Target, large ribosomal subunit protein uL30 from unclassified Chloroflexota (possibly one domain of it): MSEQNNAAATGDKQIKVTLLKSPIRSRGNHKDTIKSLGLHRINDSHVLPDNPAVRGMVNTVRQWVKVEEV
Starting nanobody: QVQLVESVGGLVQPGDSLRLSCAASGPASLIKSMAWFRQVPGKEREFVSHIFGKGIPLYADSVEGRFTISRDSAKRTVYLQMNTLAPEDTAAYYCAASSIDSVLGYRAEYIDSWGQGTLVTVSS

Predicted structure:
């Protein structure tokens, strides 16, 4: 059985967010936001819906992440 | 074990509003985030909305601006306010809970517990 990509099933635009820098030295609010994005270690990445809530989180931590449109 | 009990859905007309609720019981560590999914017969279950962290909401594009997710202060009950309902919103709506407290709960594979579902029908 093939796995379906649930993000593709929504039909929505998506972005890939990758953690490029360690959050160890980041301030607590940035560290919490990185955690809320599901990112814990350098090179963690997730494909996420491109909506205002996700964009807000990504913008808060833009110095730690790379964003790619998918 | 987590138990999720959804409110009764309903039959409504296009343009109507309906509010669903879901009460969770079980360990708080397994109810870190809560979500709503829906399924039309013959189609795959799809993400509707998710609430995590300090009350951060996430919505599928198809419901953005019409639906509002919220959670009580005890983090035991999640609500879905559905406004401007249309026939395409007809589905079985499932309450969901996850031990993962992040945006990832929009994906079904990160859901640990499911409710039994409640039917919402929007007719013409």
């Amino acid at each position: 059985m093939s796995e379906q990509n649930n993000a593709a099933a929504t039909g929505d635009k998506q972005i890939k967010v990758t953690l490029l820098k360690s959050p160890i030295r980041s301030r607590g609010n940035h560290k919490d936001t990185i955690k809320s994005l599901g990112l814990h270690r350098i090179n963690d990445s997730h494909v996420l819906p491109d909506n205002p809530a996700v964009r807000g989180m990504v913008n808060t931590v833009r110095q730690w992440v790379k964003v790619e449109e998918v | 074990q987590v138990q999720l009990v959804e409110s009764v859905g309903g039959l409504v007309q296009p343009g109507d509003s309906l509010r669903l609720s879901c009460a969770a019981s079980g360990p708080a560590s397994l109810i870190k985030s809560m979500a709503w999914f829906r399924q039309v017969p013959g189609k795959e279950r799809e993400f509707v909305s998710h609430i995590f962290g300090k009350g951060i909401p996430l919505y599928a594009d198809s419901v953005e601006g019409r639906f509002t997710i919220s959670r009580d202060s005890a983090k035991r009950t999640v609500y879905l306010q559905m406004n401007t309902l249309a026939p395409e919103d007809t589905a079985a709506y499932y309450c969901a809970a996850s031990s993962i407290d992040s945006v990832l709960g929009y994906r079904a594979e990160y859901i640990d517990s499911w409710g039994q579902g409640t039917l919402v029908t929007v007719s013409s």

Every structure here is modelled, and every verdict on binding rests on a computed judgement of the interface, not on a measurement. Residues are numbered sequentially along each chain.

The target site combines a helical stretch around Lys35, Ser36 and Leu37, a strand running from His46 to Pro49, a second helical stretch from Pro52 to Met57, and a loop containing Asp12 and Lys13. In the starting design, CDR3 supplies most of the contacts. Binder Val103 pairs backbone to backbone with target Ser36 and packs against Leu37, Leu48 and Met57. Beside it, Ser102 packs on Ser36 and Leu104 on His46, while the Tyr106 side chain hydrogen-bonds to the backbone of Val47 and its ring rests on Pro49. From CDR2, Phe52 packs on Met57 and Leu58 on Pro49. Framework Asp61 lies against target Asp12, an uncomfortable pairing of like charges.

## Ile56, Leu104 and Glu109

Applied to the starting design, which is the first current lead, leucine in place of Ile56, asparagine in place of Leu104 and proline in place of Glu109 are predicted to disfavor binding strongly. The lead is unchanged. Leu104 packs on target His46, Ile56 only grazes Ser36, and Glu109 has no steady contact. The new side chains have no reliably modelled placement. Asparagine's polarity may suit the Leu104 position poorly, but the three effects cannot be separated.

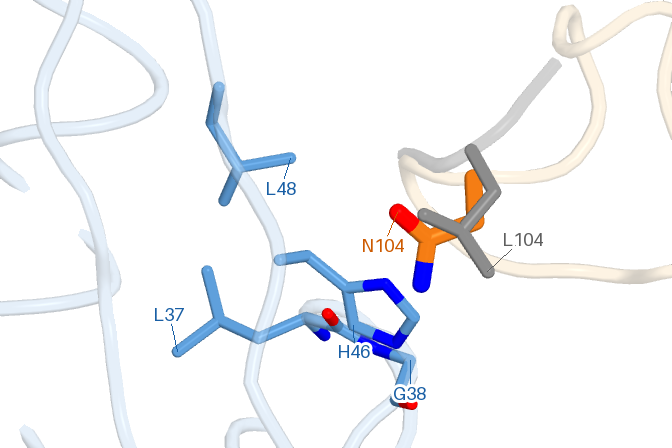
Asparagine in place of Leu104, laid onto the earlier design's pose, with the old side chain gray, the new one orange and target residues Leu37, Gly38, His46 and Leu48 blue. Only one of the repeated predictions is pictured each time, with dashes for its possible hydrogen bonds; only those that persist from model to model count as bonds in the text.

## Tyr59 and Tyr106

Flagging glutamate in place of both Tyr59 and Tyr106: probably looser than the current lead, which stays in place. Tyr59 has only slight contact with target Asn51. Tyr106 does more, through its side-chain hydrogen bond to the Val47 backbone and its packing on Pro49. The model gives no dependable position for either glutamate. Losing the aromatic ring beside Pro49 is a plausible cost, though this design does not isolate it.

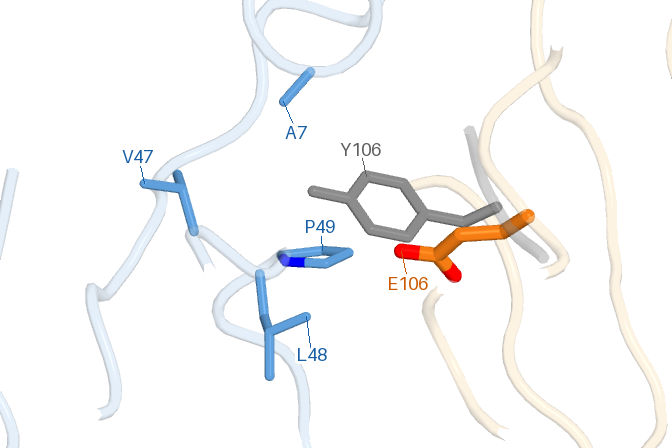
Glutamate in place of Tyr106, laid onto the earlier design's pose, near target Ala7, Val47, Leu48 and Pro49.

## Val103

Due to tyrosine in place of Val103, the interaction is badly undermined, according to the prediction, and the current lead is kept. Val103 sits among target Leu37, Leu48 and Met57 while its backbone pairs with Ser36. The replacement cannot be placed with confidence. As the only substitution, it carries the whole effect; tyrosine is probably too large for a position that valine fills.

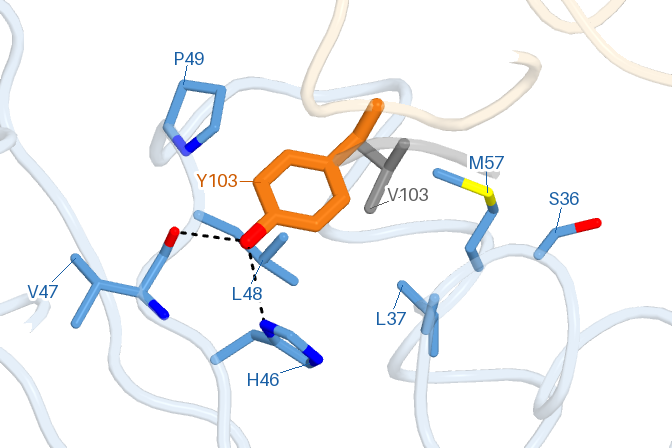
Tyrosine in place of Val103, with target Ser36, Leu37, His46, Val47, Leu48, Pro49 and Met57.

## Leu104

The interaction made by the variant with phenylalanine in place of Leu104 is predicted to lose much of its strength against the current lead, which remains. Leu104 packs on target His46, whereas the modelled phenylalanine has no trustworthy contacts to read. Both residues are hydrophobic, so the larger, rigid ring is the likelier problem.

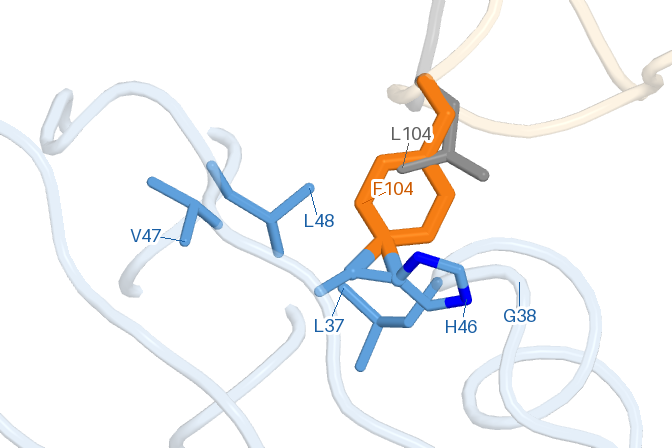
Phenylalanine in place of Leu104, with target Leu37, Gly38, His46, Val47 and Leu48.

## Lys54 and Tyr106

Carrying histidine in place of Lys54 and valine in place of Tyr106, the binder is expected to form a weaker interaction than the current lead does, so neither substitution is kept. Lys54 makes only marginal contact with target Asp32. At Tyr106, valine has neither the ring that rests on Pro49 nor a polar group to hydrogen-bond with the Val47 backbone. That may explain the loss, although the two substitutions are not separated and neither is confidently placed.

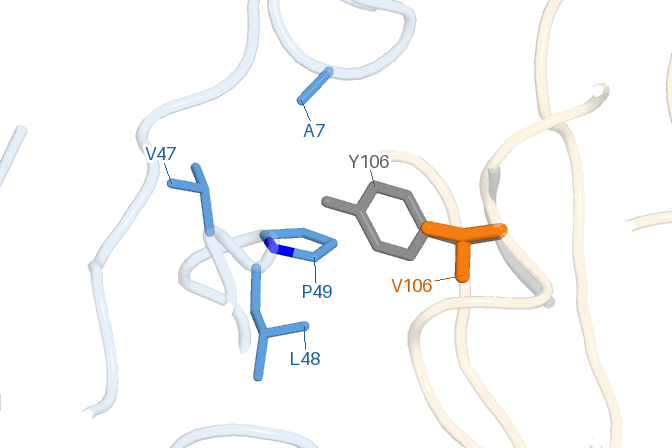
Valine in place of Tyr106, laid onto the earlier design's pose, near target Ala7, Val47, Leu48 and Pro49.

## Phe52, Leu58 and Leu104

Applied to the current lead, isoleucine in place of Phe52, tyrosine in place of Leu58 and phenylalanine in place of Leu104 are together predicted to disfavor binding by a wide margin. The lead stands. The original residues pack on target Met57, Pro49 and His46 respectively; the modelled replacements offer no secure contacts. Phenylalanine at 104 is already predicted to be very costly alone, so this design says little about isoleucine at 52 or tyrosine at 58.

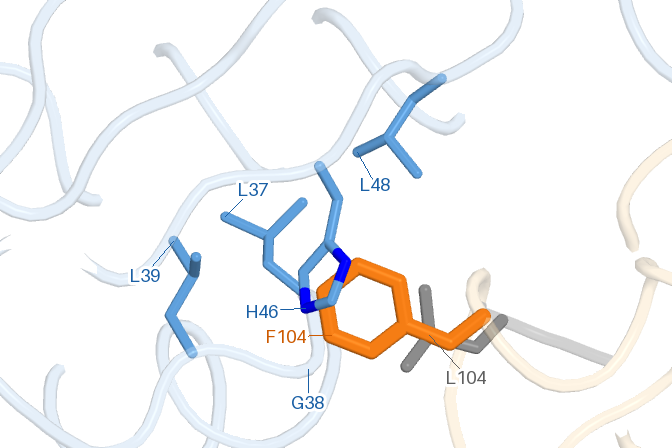
Phenylalanine in place of Leu104, laid onto the earlier design's pose, near target Leu37, Gly38, Leu39, His46 and Leu48.

## Val103 and Tyr110

Flagging histidine in place of Val103 and asparagine in place of Tyr110: probably much looser than the current lead, which is retained. Tyr110 has no steady target contact, while Val103 packs among Leu37, Leu48 and Met57. Neither new residue settles into a credible pose. Histidine is both bulkier and more polar than valine, a likely mismatch with those hydrophobic neighbors, but a contribution from position 110 cannot be excluded.

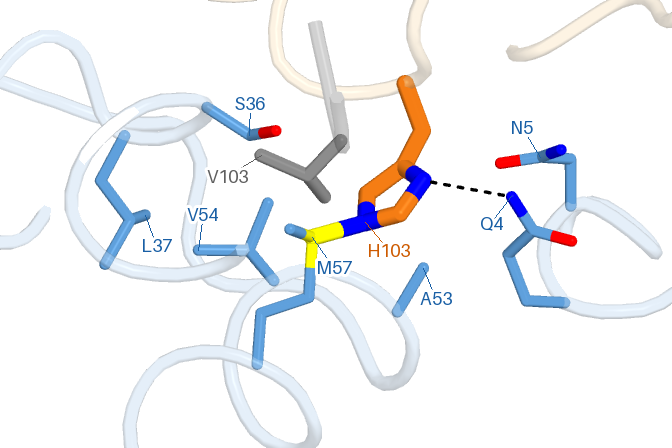
Histidine in place of Val103, with target Gln4, Asn5, Ser36, Leu37, Ala53, Val54 and Met57.

## Ser102

Due to aspartate in place of Ser102, the interaction is predicted to be undermined, and the current lead does not change. Ser102 packs on target Ser36. Aspartate is only modestly larger but brings a negative charge, which may be costly to bury there. Its modelled position is too uncertain to show what replaces the original contact.

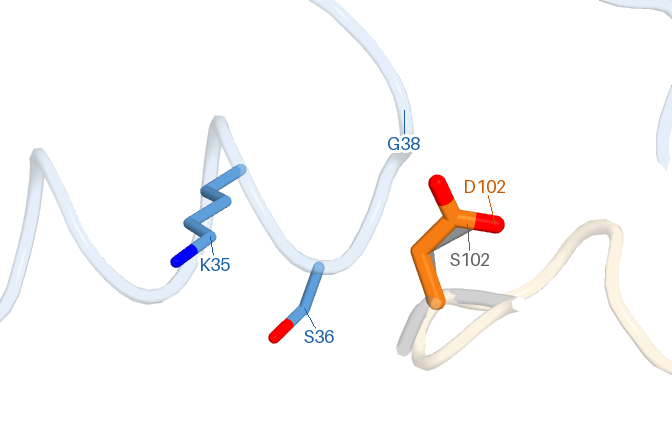
Aspartate in place of Ser102, with target Lys35, Ser36 and Gly38.

## Phe52

The interaction made by the variant with asparagine in place of Phe52 is predicted to lose a great deal of strength against the current lead, which holds. Phe52 packs on target Met57, a hydrophobic partner. Asparagine is smaller and polar, so it probably cannot replace that packing; no firm contact is modelled for it.

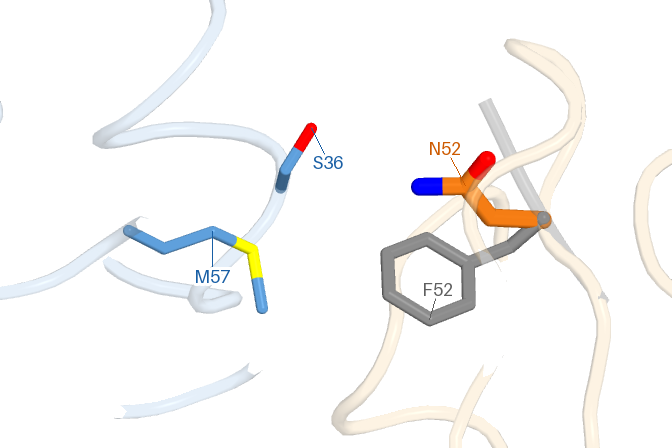
Asparagine in place of Phe52, laid onto the earlier design's pose, near target Ser36 and Met57.

## Gly55, Leu58 and Tyr59

Carrying asparagine in place of Gly55, isoleucine in place of Leu58 and tryptophan in place of Tyr59, the binder is predicted to form a stronger interaction than the current lead does. All three substitutions are carried forward in a new lead. Position 55 has no steady contact before or after. Isoleucine trades packing on target Pro49 for light touches on Pro49, Asn51, Ala53 and Val54. Tryptophan packs on Asn51 and Pro52, and its backbone hydrogen-bonds to Asn51, where Tyr59 had only slight contact. The broader aromatic surface may help, but the credit remains shared.

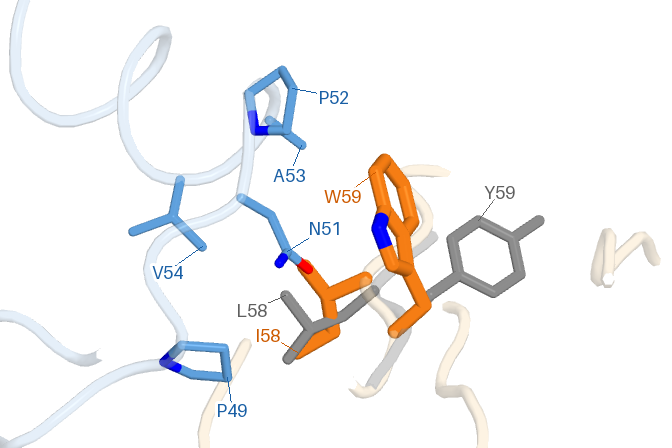
Isoleucine in place of Leu58 and tryptophan in place of Tyr59, with target Pro49, Asn51, Pro52, Ala53 and Val54.

## Ser102 and Arg107

Applied to the current lead, tryptophan in place of Ser102 and histidine in place of Arg107 are predicted to disfavor binding severely, and both are dropped. Ser102 packs on target Ser36, and the Arg107 side chain hydrogen-bonds to the Val47 backbone. Neither replacement has a convincing modelled position. Tryptophan is far larger than serine and may not fit, though the histidine could also contribute.

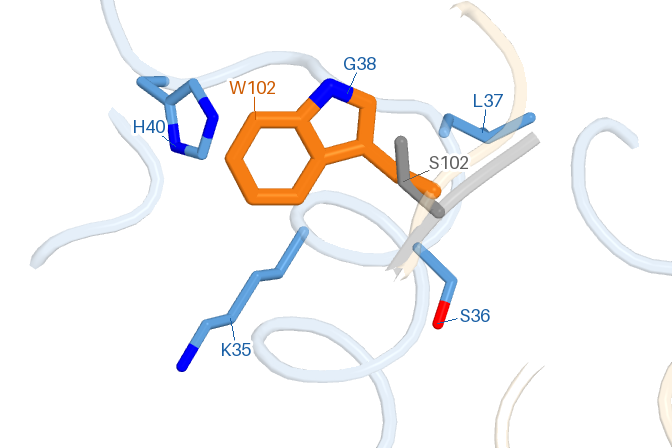
Tryptophan in place of Ser102, laid onto the earlier design's pose, near target Lys35, Ser36, Leu37, Gly38 and His40.

## Ile31

Flagging valine in place of Ile31: probably tighter than the current lead, so valine is carried forward. This CDR1 residue has no steady target contact before or after the substitution. The contacts therefore do not explain the predicted gain.

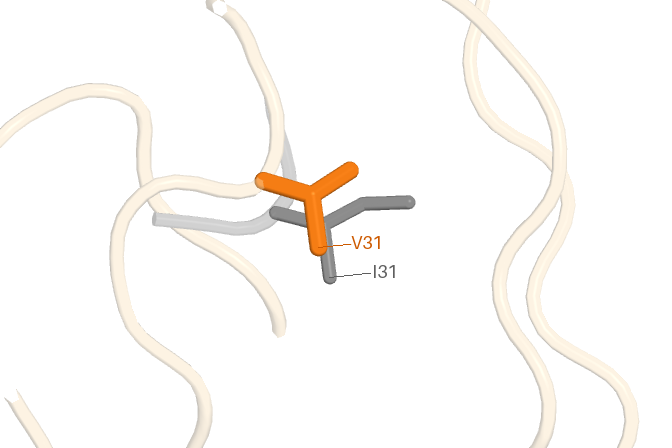
Valine in place of Ile31, with no target residue close enough to be drawn.

## Phe52 and Pro57

Due to leucine in place of Phe52 and glycine in place of Pro57, the interaction is reinforced, by prediction, and both substitutions enter the new lead. Leucine packs on target Ser36, whereas Phe52 packed on Met57. Position 57 merely brushes Ala53 in both designs. Leucine keeps a hydrophobic side chain at 52, unlike the unfavorable asparagine, but its effect is not separated from that of glycine.

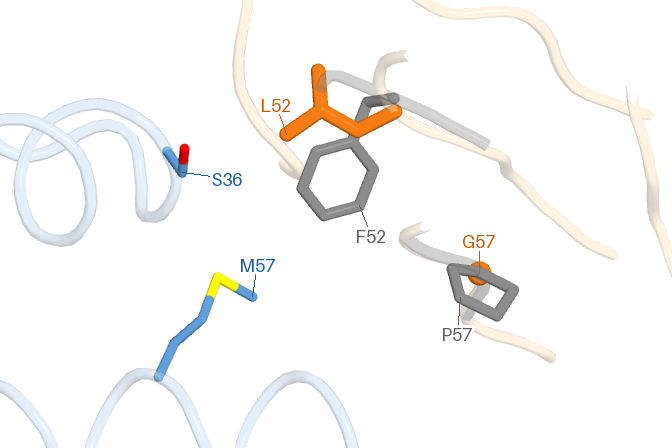
Leucine in place of Phe52 and glycine in place of Pro57, with target Ser36 and Met57.

## Ile58 and Trp59

The interaction made by the variant with leucine in place of Ile58 and tyrosine in place of Trp59 is predicted to lose much of its strength against the current lead, which is kept. Both substitutions restore starting residues. Leucine packs on target Pro49 and Val54 but gives up Asn51. Tyrosine keeps the backbone hydrogen bond to Asn51 but loses tryptophan's packing on Asn51 and Pro52. Elsewhere, Asp61 loses its backbone hydrogen bond to Asp12, and both Asp61 and Glu64 lose salt bridges with Lys13. The loss of these charge pairings may add to the cost. The result supports isoleucine and tryptophan as a pair without ranking them.

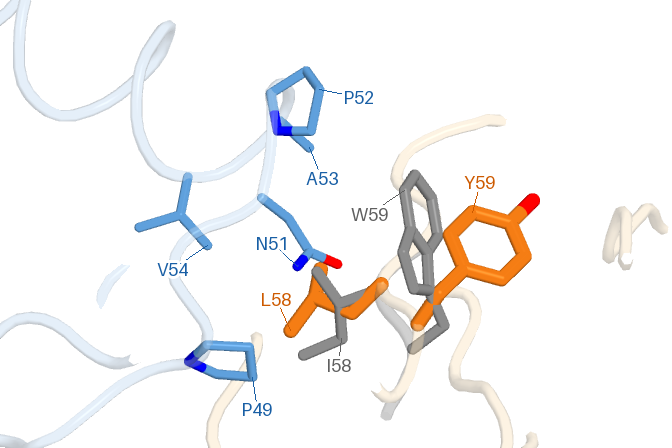
Leucine in place of Ile58 and tyrosine in place of Trp59, with target Pro49, Asn51, Pro52, Ala53 and Val54.

## Leu104 again

Carrying glutamate in place of Leu104, the binder is expected to form a much weaker interaction than the current lead does, and leucine stays. Leu104 packs on target Gly38 and His46. Glutamate has no well-defined pose; its charge is probably a poor substitute for leucine's hydrophobic packing.

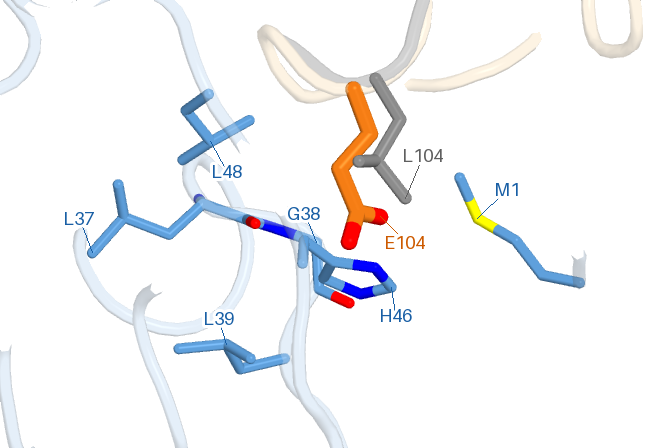
Glutamate in place of Leu104, laid onto the earlier design's pose, near target Met1, Leu37, Gly38, Leu39, His46 and Leu48.

## Tyr106 again

Applied to the current lead, arginine in place of Tyr106 is predicted to disfavor binding heavily, so tyrosine remains. Tyr106 packs on target Leu48 and Pro49 while its side chain hydrogen-bonds to the Val47 backbone. Arginine's modelled placement is unreliable. It is long and polar but lacks an aromatic ring, which seems to matter here.

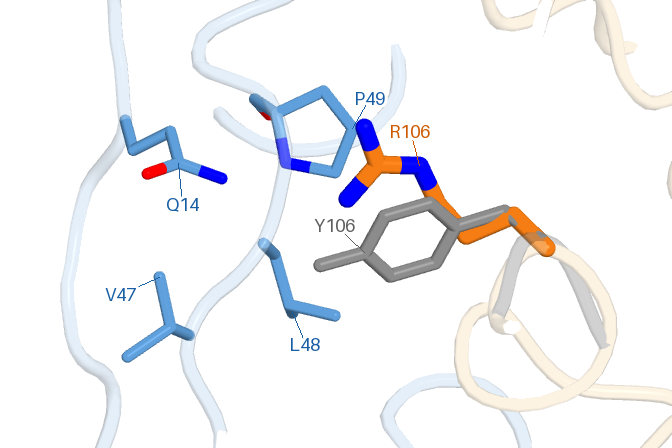
Arginine in place of Tyr106, laid onto the earlier design's pose, near target Gln14, Val47, Leu48 and Pro49.

## The best design

The overall best is the lead established by leucine at 52 and glycine at 57. It also carries valine at 31, asparagine at 55, isoleucine at 58 and tryptophan at 59, and is predicted to bind far better than the starting design.

Final nanobody: QVQLVESVGGLVQPGDSLRLSCAASGPASLVKSMAWFRQVPGKEREFVSHILGKNIGIWADSVEGRFTISRDSAKRTVYLQMNTLAPEDTAAYYCAASSIDSVLGYRAEYIDSWGQGTLVTVSS

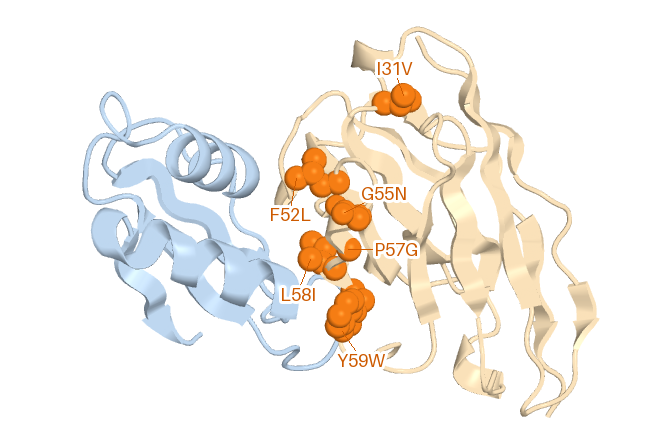
The whole final complex, with the target pale blue, the binder pale orange and the side chains that differ from the start shown as orange spheres.

## What this target wants from a binder

The predictions favor a closely fitted CDR3. Position 103 wants compact, hydrophobic valine against target Leu37 and Leu48: tyrosine fails alone, and histidine fails in company. Position 104 wants leucine beside Gly38 and His46; phenylalanine and glutamate each fail alone, and a combination containing asparagine also fails. Position 102 favors small, uncharged serine near Ser36. Aspartate is unfavorable alone, while tryptophan is tested only alongside another substitution. Position 106 favors tyrosine, which joins an aromatic ring to a side-chain hydrogen bond. Arginine fails alone, and glutamate and valine fail in combinations.

In CDR2, position 52 appears to want a hydrophobic side chain. Asparagine is clearly unfavorable, leucine belongs to a favorable pair, and isoleucine remains unresolved. Isoleucine at 58 and tryptophan at 59 are favored together around Pro49, Asn51 and Pro52, but their separate contributions are unknown.

Acidic Asp61 and Glu64 suit target Lys13 through salt bridges, although Asp61 still sits near like-charged Asp12 and neither residue is tested by substitution. The main things to avoid are extra bulk at 102, 103 and 104, charge at 102 and 104, and loss of the aromatic ring at 106.